User: The target is an L,D-transpeptidase from Clostridia, possibly just one domain of it: MSAGILIEKSVRMLTAEDRQGKVLLRCRIALGKQPEGHKRREGDGRTPEGNYYICLKRKEGRFGPALGLSYPSAGDAAGACRDGRLDPSVLPLFEEADRLRKRPPWGTSLGGEIYLHGGGSEQDWTAGCIALNDDDMAVLFELCDVGDRVRIIP
The starting design is a 63-residue minibinder: MSEEELVEEAVKKVKRAARKLAKKHGMTPEEMAKRFARKYPSDELSVLRKALKRAIEEFRREQ

The predicted pose of the binder on its target:
């Protein structure tokens, strides 16, 4: 099943919809410990903002099933280059990953490994990942496929 | 895709989610599907609700 995901950071909500806009799931989420603002680098505790896609599915992780997001996007990488936070020579790797709908480089100064995962949603507790209650994450994991779009707005 | 086609696909998905989480919590899949159904009561979630109702029925037949 193909789903579009909207994450509204300000209200701590995730909505998954089919291609016709029919709501498939709506649930509460938790953000990184620094919940305001777009993630700019590894360790800043912020949750990304922007347009992403699911780049991998992990059946078992520390907090159960998880969906990996395509942070940093090519746009994130381009912005970091303009700000002097990333060597421009690596920008083509991010652009290639985005074009091919593959996992972007993780482990640069921008960080990576941003997941949708379980573990609870009562308060913002992650390093930047998006946490769901376990029941919601179990359902979401089955509804989503690699390549599904994820929009994260403030 | 028709709503019925969406519901049929969703039944397969919610059954898989229910089996996995039921195993983790030491519950039957039927009990887990009922827990999901109580969690998602909104009419806005009509596809998920219909899928869960059918999944509960199918788990009962499998017992």
């Amino acid at each position: 099943m193909s789903a579009g995901i909207l994450i509204e950071k300000s209200v701590r909500m995730l909505t998954a919809e089919d291609r016709q806009g029919k709501v498939l799931l709506r649930c509460r989420i938790a953000l990184g410990k620094q919940p305001e603002g777009h993630k700019r680098r590894e360790g800043d505790g912020r949750t990304p903002e922007g347009n992403y896609y699911i780049c991998l599915k992990r059946k078992e992780g520390r907090f159960g099933p998880a969906l990996g997001l395509s942070y940093p996007s090519a746009g994130d990488a381009a912005g970091a280059c303009r700000d002097g936070r990333l060597d421009p020579s690596v920008l083509p790797l991010f652009e290639e990953a985005d074009r091919l709908r593959k996992r972007p480089p993780w482990g640069t100064s921008l960080g990576g490994e941003i997941y949708l995962h379980g573990g609870g949603s009562e308060q913002d507790w992650t390093a930047g990942c998006i946490a769901l209650n376990d029941d919601d994450m179990a359902v979401l994991f089955e509804l989503c496929d690699v390549g599904d779009r994820v929009r994260i707005i403030p | 895709m028709s709503e019925e086609e969406l519901v049929e696909e969703a039944v397969k998905k919610v059954k898989r989610a229910a089996r996995k989480l039921a195993k983790k919590h030491g519950m039957t899949p039927e009990e887990m599907a009922k827990r999901f159904a109580r969690k998602y009561p909104s009419d806005e979630l009509s596809v998920l609700r219909k899928a869960l109702k059918r999944a509960i029925e199918e788990f009962r037949r499998e017992q």
Where do they meet?

Advisor: The binder's three helices and a loop cover two neighbouring target regions. One is a helix bearing acidic D135, D136 and E142 alongside nonpolar A138 and V139. The other runs from K22 to R26, near D18 and M1. All structures and effects on binding here are computed judgments from a model of the interface, not measurements.

User: What does R16K/V47M do to the binder?

Advisor: It is expected to hurt badly. In the starting design, R16 forms a salt bridge with target E142, and V47 rests against target K22 and L24. The candidate has no reliable placement on the target, so neither mutation can be singled out.

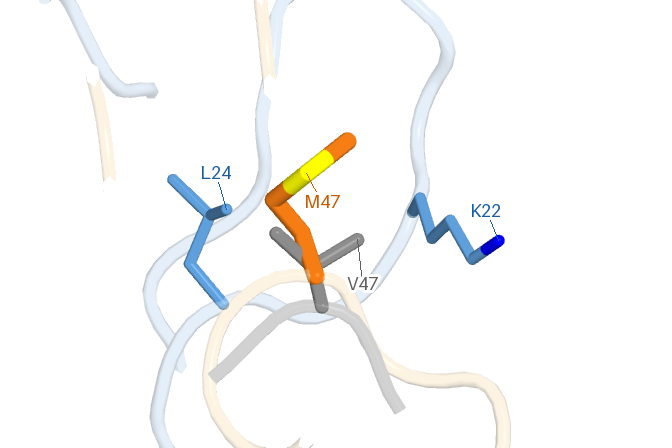
V47M beside target K22 and L24, with the old side chain gray, the new one orange and target residues blue. Each close-up shows one of several predicted models, with close polar atoms joined by dashes; the discussion ignores those that don't recur across predictions.

User: And K20R/D43P?

Advisor: This pair is expected to help. Arginine keeps the lysine's salt bridge to target E142 and also lies against target P65 and F141, while binder Y40 picks up target V139. Loop position 43 makes no lasting contact either way. Arginine's broad, flat tip may add packing, or proline may stiffen the loop. Both carry forward in the best design so far.

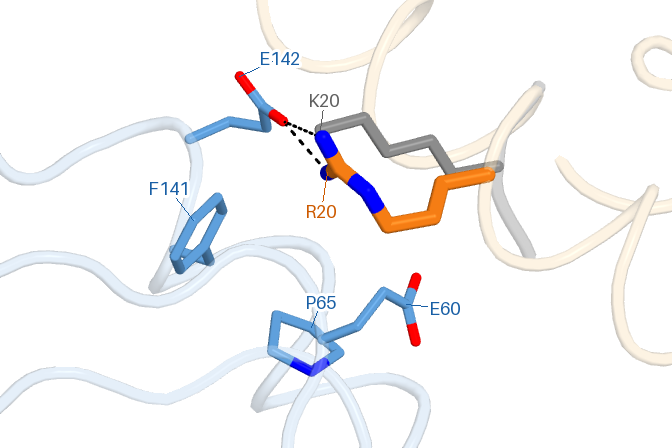
K20R with target E60, P65, F141 and E142.

User: What about L21K/F36N?

Advisor: Expect it to hurt severely. Binder L21 sits against target D134, D135 and A138, and binder F36 against target D135 and V139. With both made polar, no dependable pose emerges. Even this acidic helix probably needs some nonpolar cover.

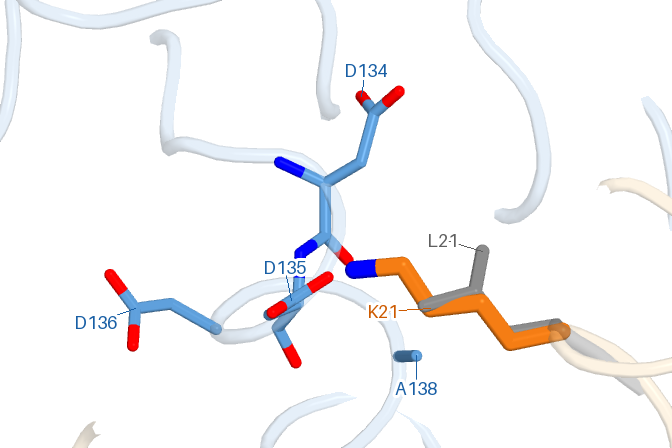
L21K, laid onto the earlier design's pose, with target D134, D135, D136 and A138.

User: How does K39H/E44W fare?

Advisor: It is expected to hurt a great deal, and its docking is uncertain. Binder K39 pairs with target D136, and binder E44 with target R26. Mostly neutral histidine and uncharged tryptophan are poor substitutes in salt bridges, though which loss matters more is unclear.

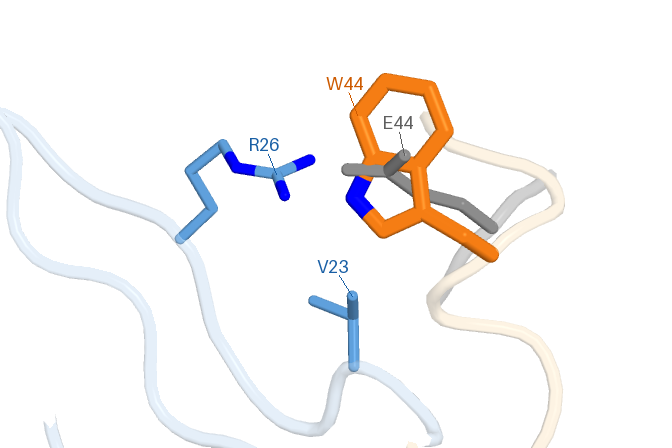
E44W, laid onto the earlier design's pose, with target V23 and R26.

User: What if R20H is made alone?

Advisor: That is expected to hurt sharply. Histidine only grazes target E60 and P65, giving up arginine's bridge to E142 and its packing on F141. The position seems to need both reach and positive charge.

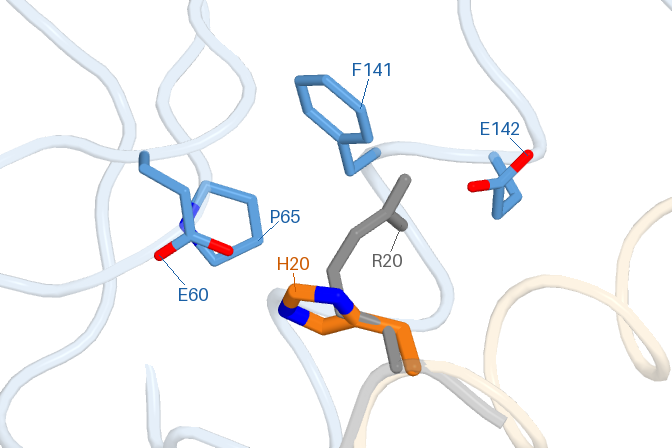
R20H with target E60, P65, F141 and E142.

User: What comes of E9D/L48T?

Advisor: The pair is expected to hurt. Aspartate keeps glutamate's packing and backbone hydrogen bond with target M1. Threonine replaces leucine's faint contacts with a hydrogen bond to target L24's backbone. Binder K13 and L45 gain contacts too, but binder S46 and V47 lose target K22, and binder R20 loses target F141. Those losses may outweigh the gains.

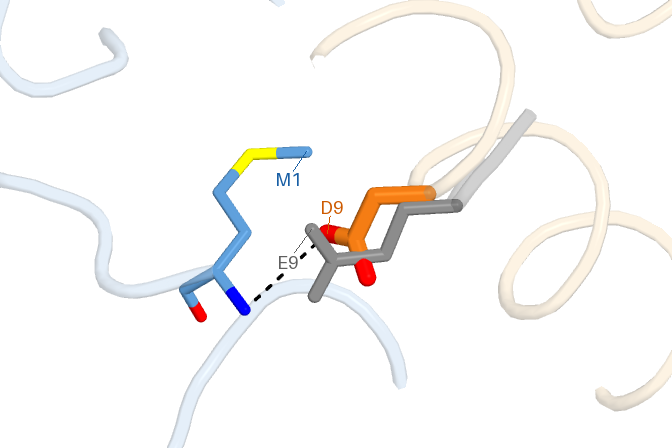
E9D next to target M1.

User: And E9R/R16K?

Advisor: It is expected to hurt heavily, leaving no trustworthy pose. The mutations alter the binder's contact with target M1 and its bridge from position 16 to target E142. Both candidates containing R16K fare poorly, which casts suspicion on lysine there without isolating it.

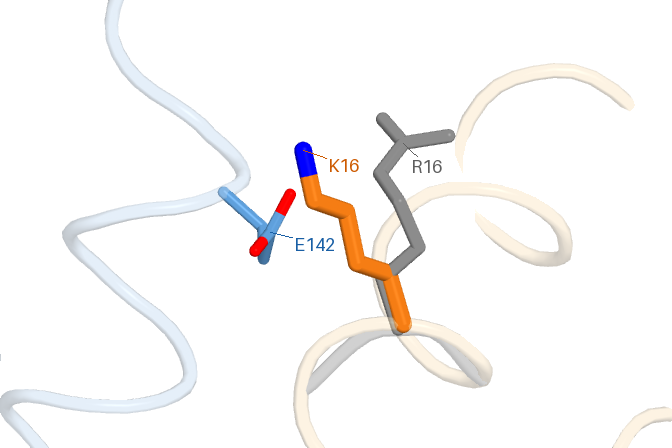
R16K, laid onto the earlier design's pose, with target E142.

User: What does L45D do?

Advisor: On its own it is expected to hurt drastically. Binder L45 reaches from the loop onto target L25, and with aspartate the model cannot settle on a pose. Pressing a charge against leucine likely costs water contacts and offers nothing in return.

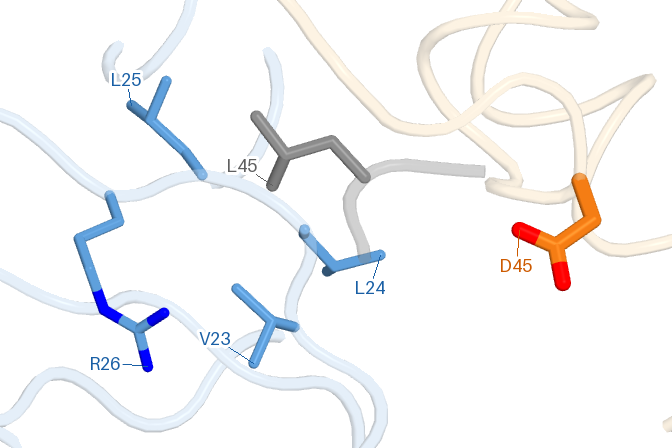
L45D, laid onto the earlier design's pose, with target V23, L24, L25 and R26.

User: How about E9V?

Advisor: Valine is expected to help, and it joins the best design so far. It gives up glutamate's hydrogen bond to the backbone of target M1 but still packs against that residue. The bond appears dispensable, and an uncharged side chain may suit the methionine better.

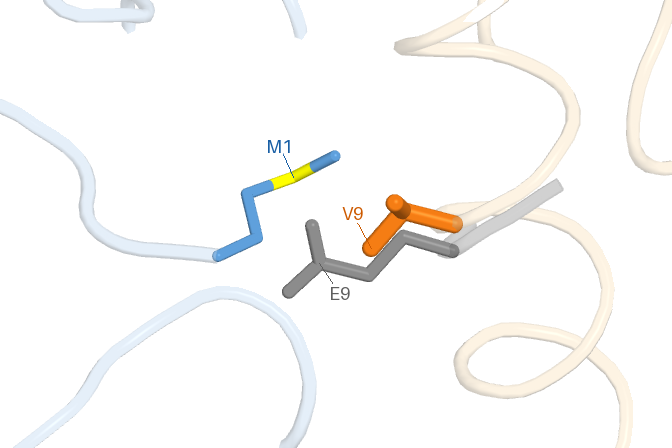
E9V next to target M1.

User: And V47R?

Advisor: This one is expected to hurt greatly. Valine fits against target K22 and L24. Arginine gains a salt bridge to target D18, but leaves L24 and brings its charge near the positive K22. Binder L6 also loses target D18 and K22, and binder A17 loses target V139. Repulsion and crowding plausibly outweigh the new bridge.

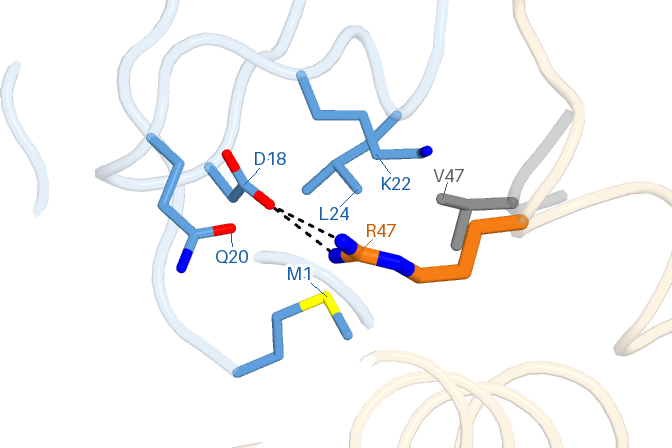
V47R with target M1, D18, Q20, K22 and L24.

User: What about K24L/Y40F?

Advisor: Together they are expected to hurt a lot. Binder K24 only brushes target D134, and its replacement makes no lasting contact. Phenylalanine retains tyrosine's packing on target L25 and V139 but cannot hydrogen-bond to target D136. The missing hydroxyl is a likely cause, though K24L may contribute.

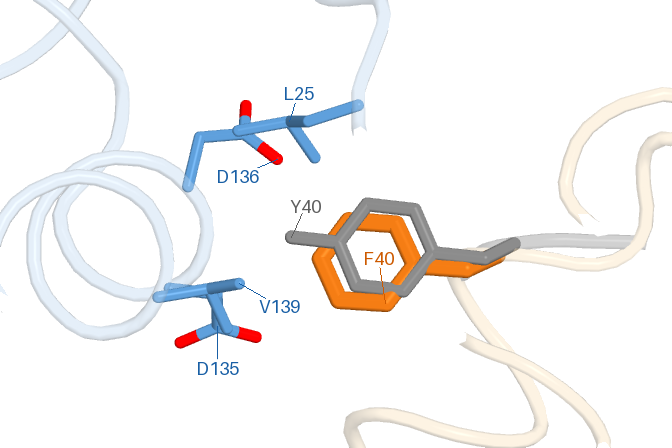
Y40F with target L25, D135, D136 and V139.

User: How does L21R fare?

Advisor: It is expected to hurt substantially. Arginine still touches target D134 and A138 and turns leucine's packing on D135 into a salt bridge. However, binder A17 loses target V139, and binder R20 loses target P65. As L21K also hints, a long, charged residue here may disturb how the first helix sits.

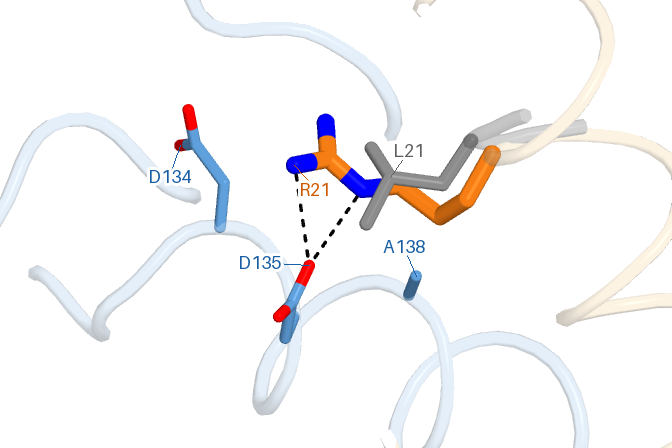
L21R with target D134, D135 and A138.

User: And L6E/R20K?

Advisor: Expect this to hurt severely, with no credible pose. Binder L6 lies against target D18 and K22, so glutamate would put an acid near an acid. Lysine reverses the mutation that brought packing on target P65 and F141. Since the starting design docks with K20, L6E is the stronger suspect.

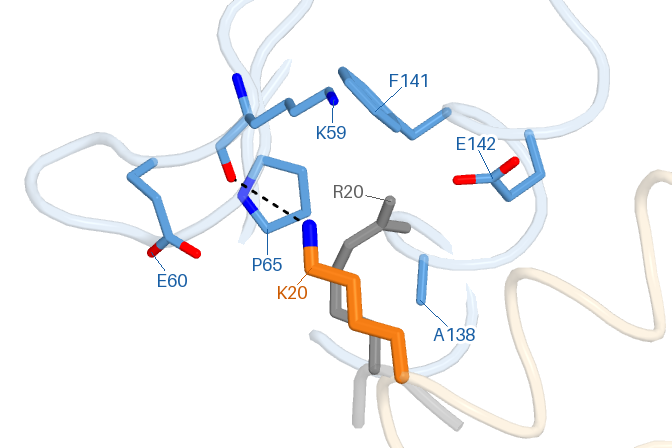
R20K, laid onto the earlier design's pose, with target K59, E60, P65, A138, F141 and E142.

User: What does E3Q do?

Advisor: It is expected to hurt badly. Binder E3 forms a salt bridge with target K22, whereas glutamine hardly reaches it. The two side chains are similar in size, so the charge is probably what counts.

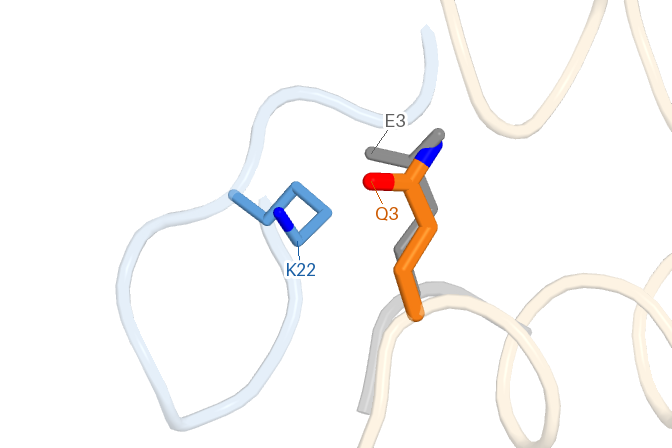
E3Q next to target K22.

User: What about A10V/A37L?

Advisor: These are expected to help, and both enter the best design so far. Binder A10 skims target M1, and valine extends that light touch to target L24 and L143. Position 37 has no stable target contact before or after. Binder L6 gains target M1 and L24, while binder Y40 loses target V139. The larger side chains may fill the interface or firm up the binder's fold, but their shares cannot be separated.

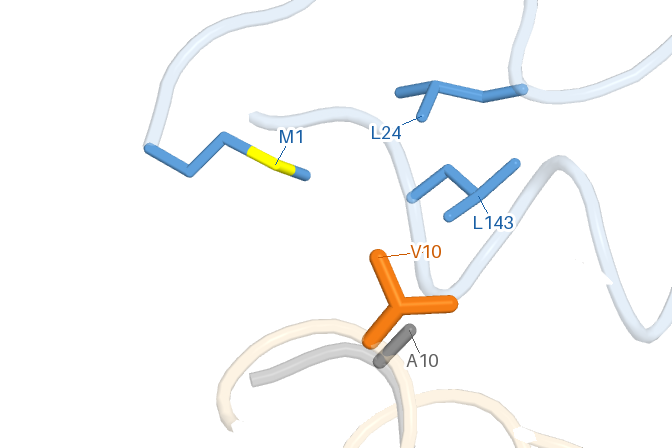
A10V with target M1, L24 and L143.

User: And A17V/E44Y?

Advisor: That combination is expected to hurt. Alanine nestles against target A138 and V139, while valine trades V139 for E142. Tyrosine drops the bridge to target R26 and just brushes V23. Binder L6, R16 and L21 each lose some packing. Crowding at 17, the lost charge at 44, or both could be responsible.

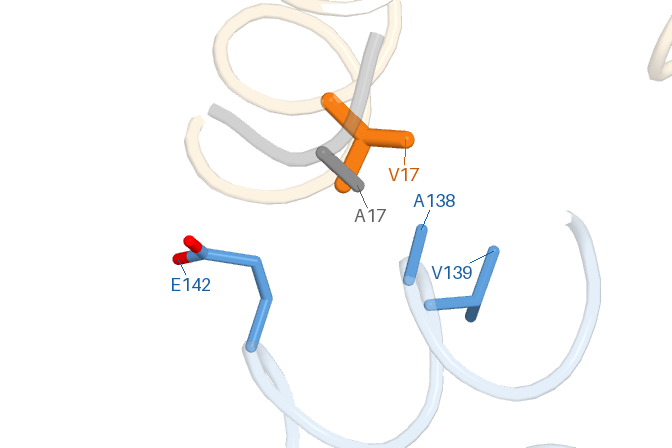
A17V with target A138, V139 and E142.

User: How does K13R/K39L fare?

Advisor: It is expected to make little difference, and is not kept. Arginine retains lysine's contacts with target M1 and E142, loses L143 and gains a salt bridge to D145. Leucine at 39 still packs on target D135 but forfeits the D136 bridge. Binder A17 shifts from target A138 and V139 to E142, and binder Y40 regains V139. Gains and losses may cancel.

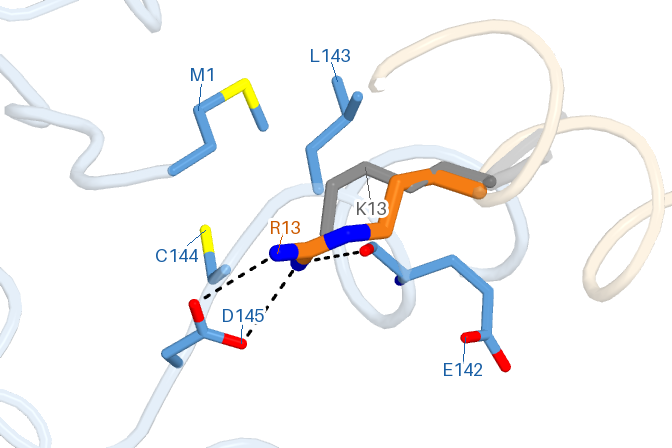
K13R with target M1, E142, L143, C144 and D145.

User: What about L6R/A17N?

Advisor: It is expected to hurt enormously, and no convincing pose remains. Binder L6 is tucked among target M1, D18, K22 and L24, and binder A17 faces target A138 and V139. Larger, polar side chains probably fit these spots poorly, though either mutation could dominate.

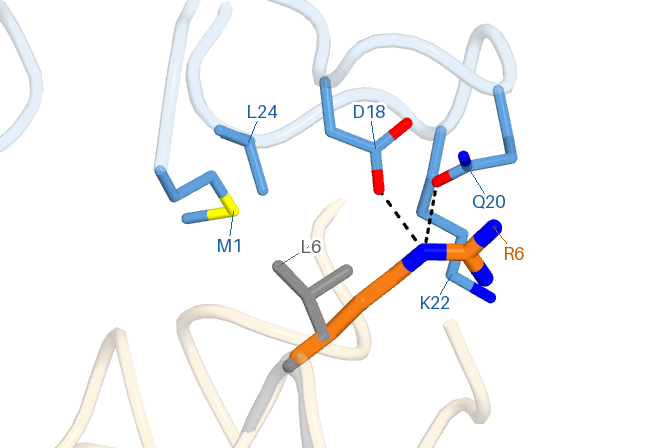
L6R, laid onto the earlier design's pose, with target M1, D18, Q20, K22 and L24.

User: And V9N?

Advisor: The expected effect is about neutral, so valine stays. Asparagine touches target M1 more faintly than valine does, while binder V10 now packs on it. This suggests that position 9 benefits more from being uncharged than from being hydrophobic.

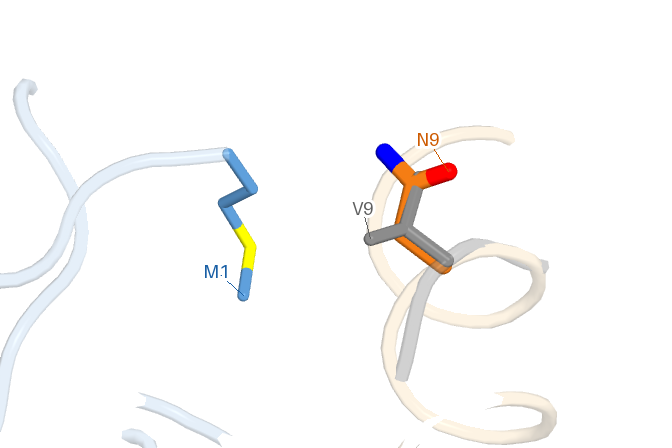
V9N next to target M1.

User: Which design is best overall?

Advisor: The one carrying E9V/A10V/K20R/A37L/D43P. It has a confidently modelled interface and is predicted to bind far better than the start.
Its sequence is: MSEEELVEVVVKKVKRAARRLAKKHGMTPEEMAKRFLRKYPSPELSVLRKALKRAIEEFRREQ

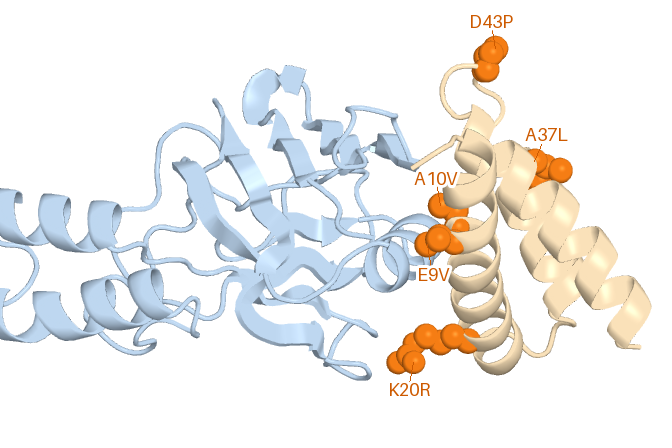
The final complex, with the target pale blue, the binder pale orange and side chains that differ from the start as orange spheres.

User: What does this target want from a binder?

Advisor: The predictions favor nonpolar packing bordered by matched charges. Against the target's M1 and K22 to L25 region, they favor binder L6, L45 and V47, with a compact, uncharged residue at 9. Against the target helix, they favor a small A17 and nonpolar L21 and F36. V10, L37 and P43 belong to favored pairs, without individual credit.

Among polar contacts, binder K13 and R16 engage target E142, binder R35 pairs with target D135, and binder Y40 hydrogen-bonds to target D136. Binder K39 also bridges to D136, but seems replaceable alongside K13R. Binder position 20 favors a long, positive side chain, although R20 is not among the main contacts in the final model. Acidic binder E3 and E44 suit target K22 and R26.

The predictions argue against charges at binder positions 21, 45 and 47, even where a salt bridge forms, and against histidine at 20 or glutamine at 3. More tentatively, they disfavor a charge at 6, extra bulk at 17 and losing the hydroxyl at 40.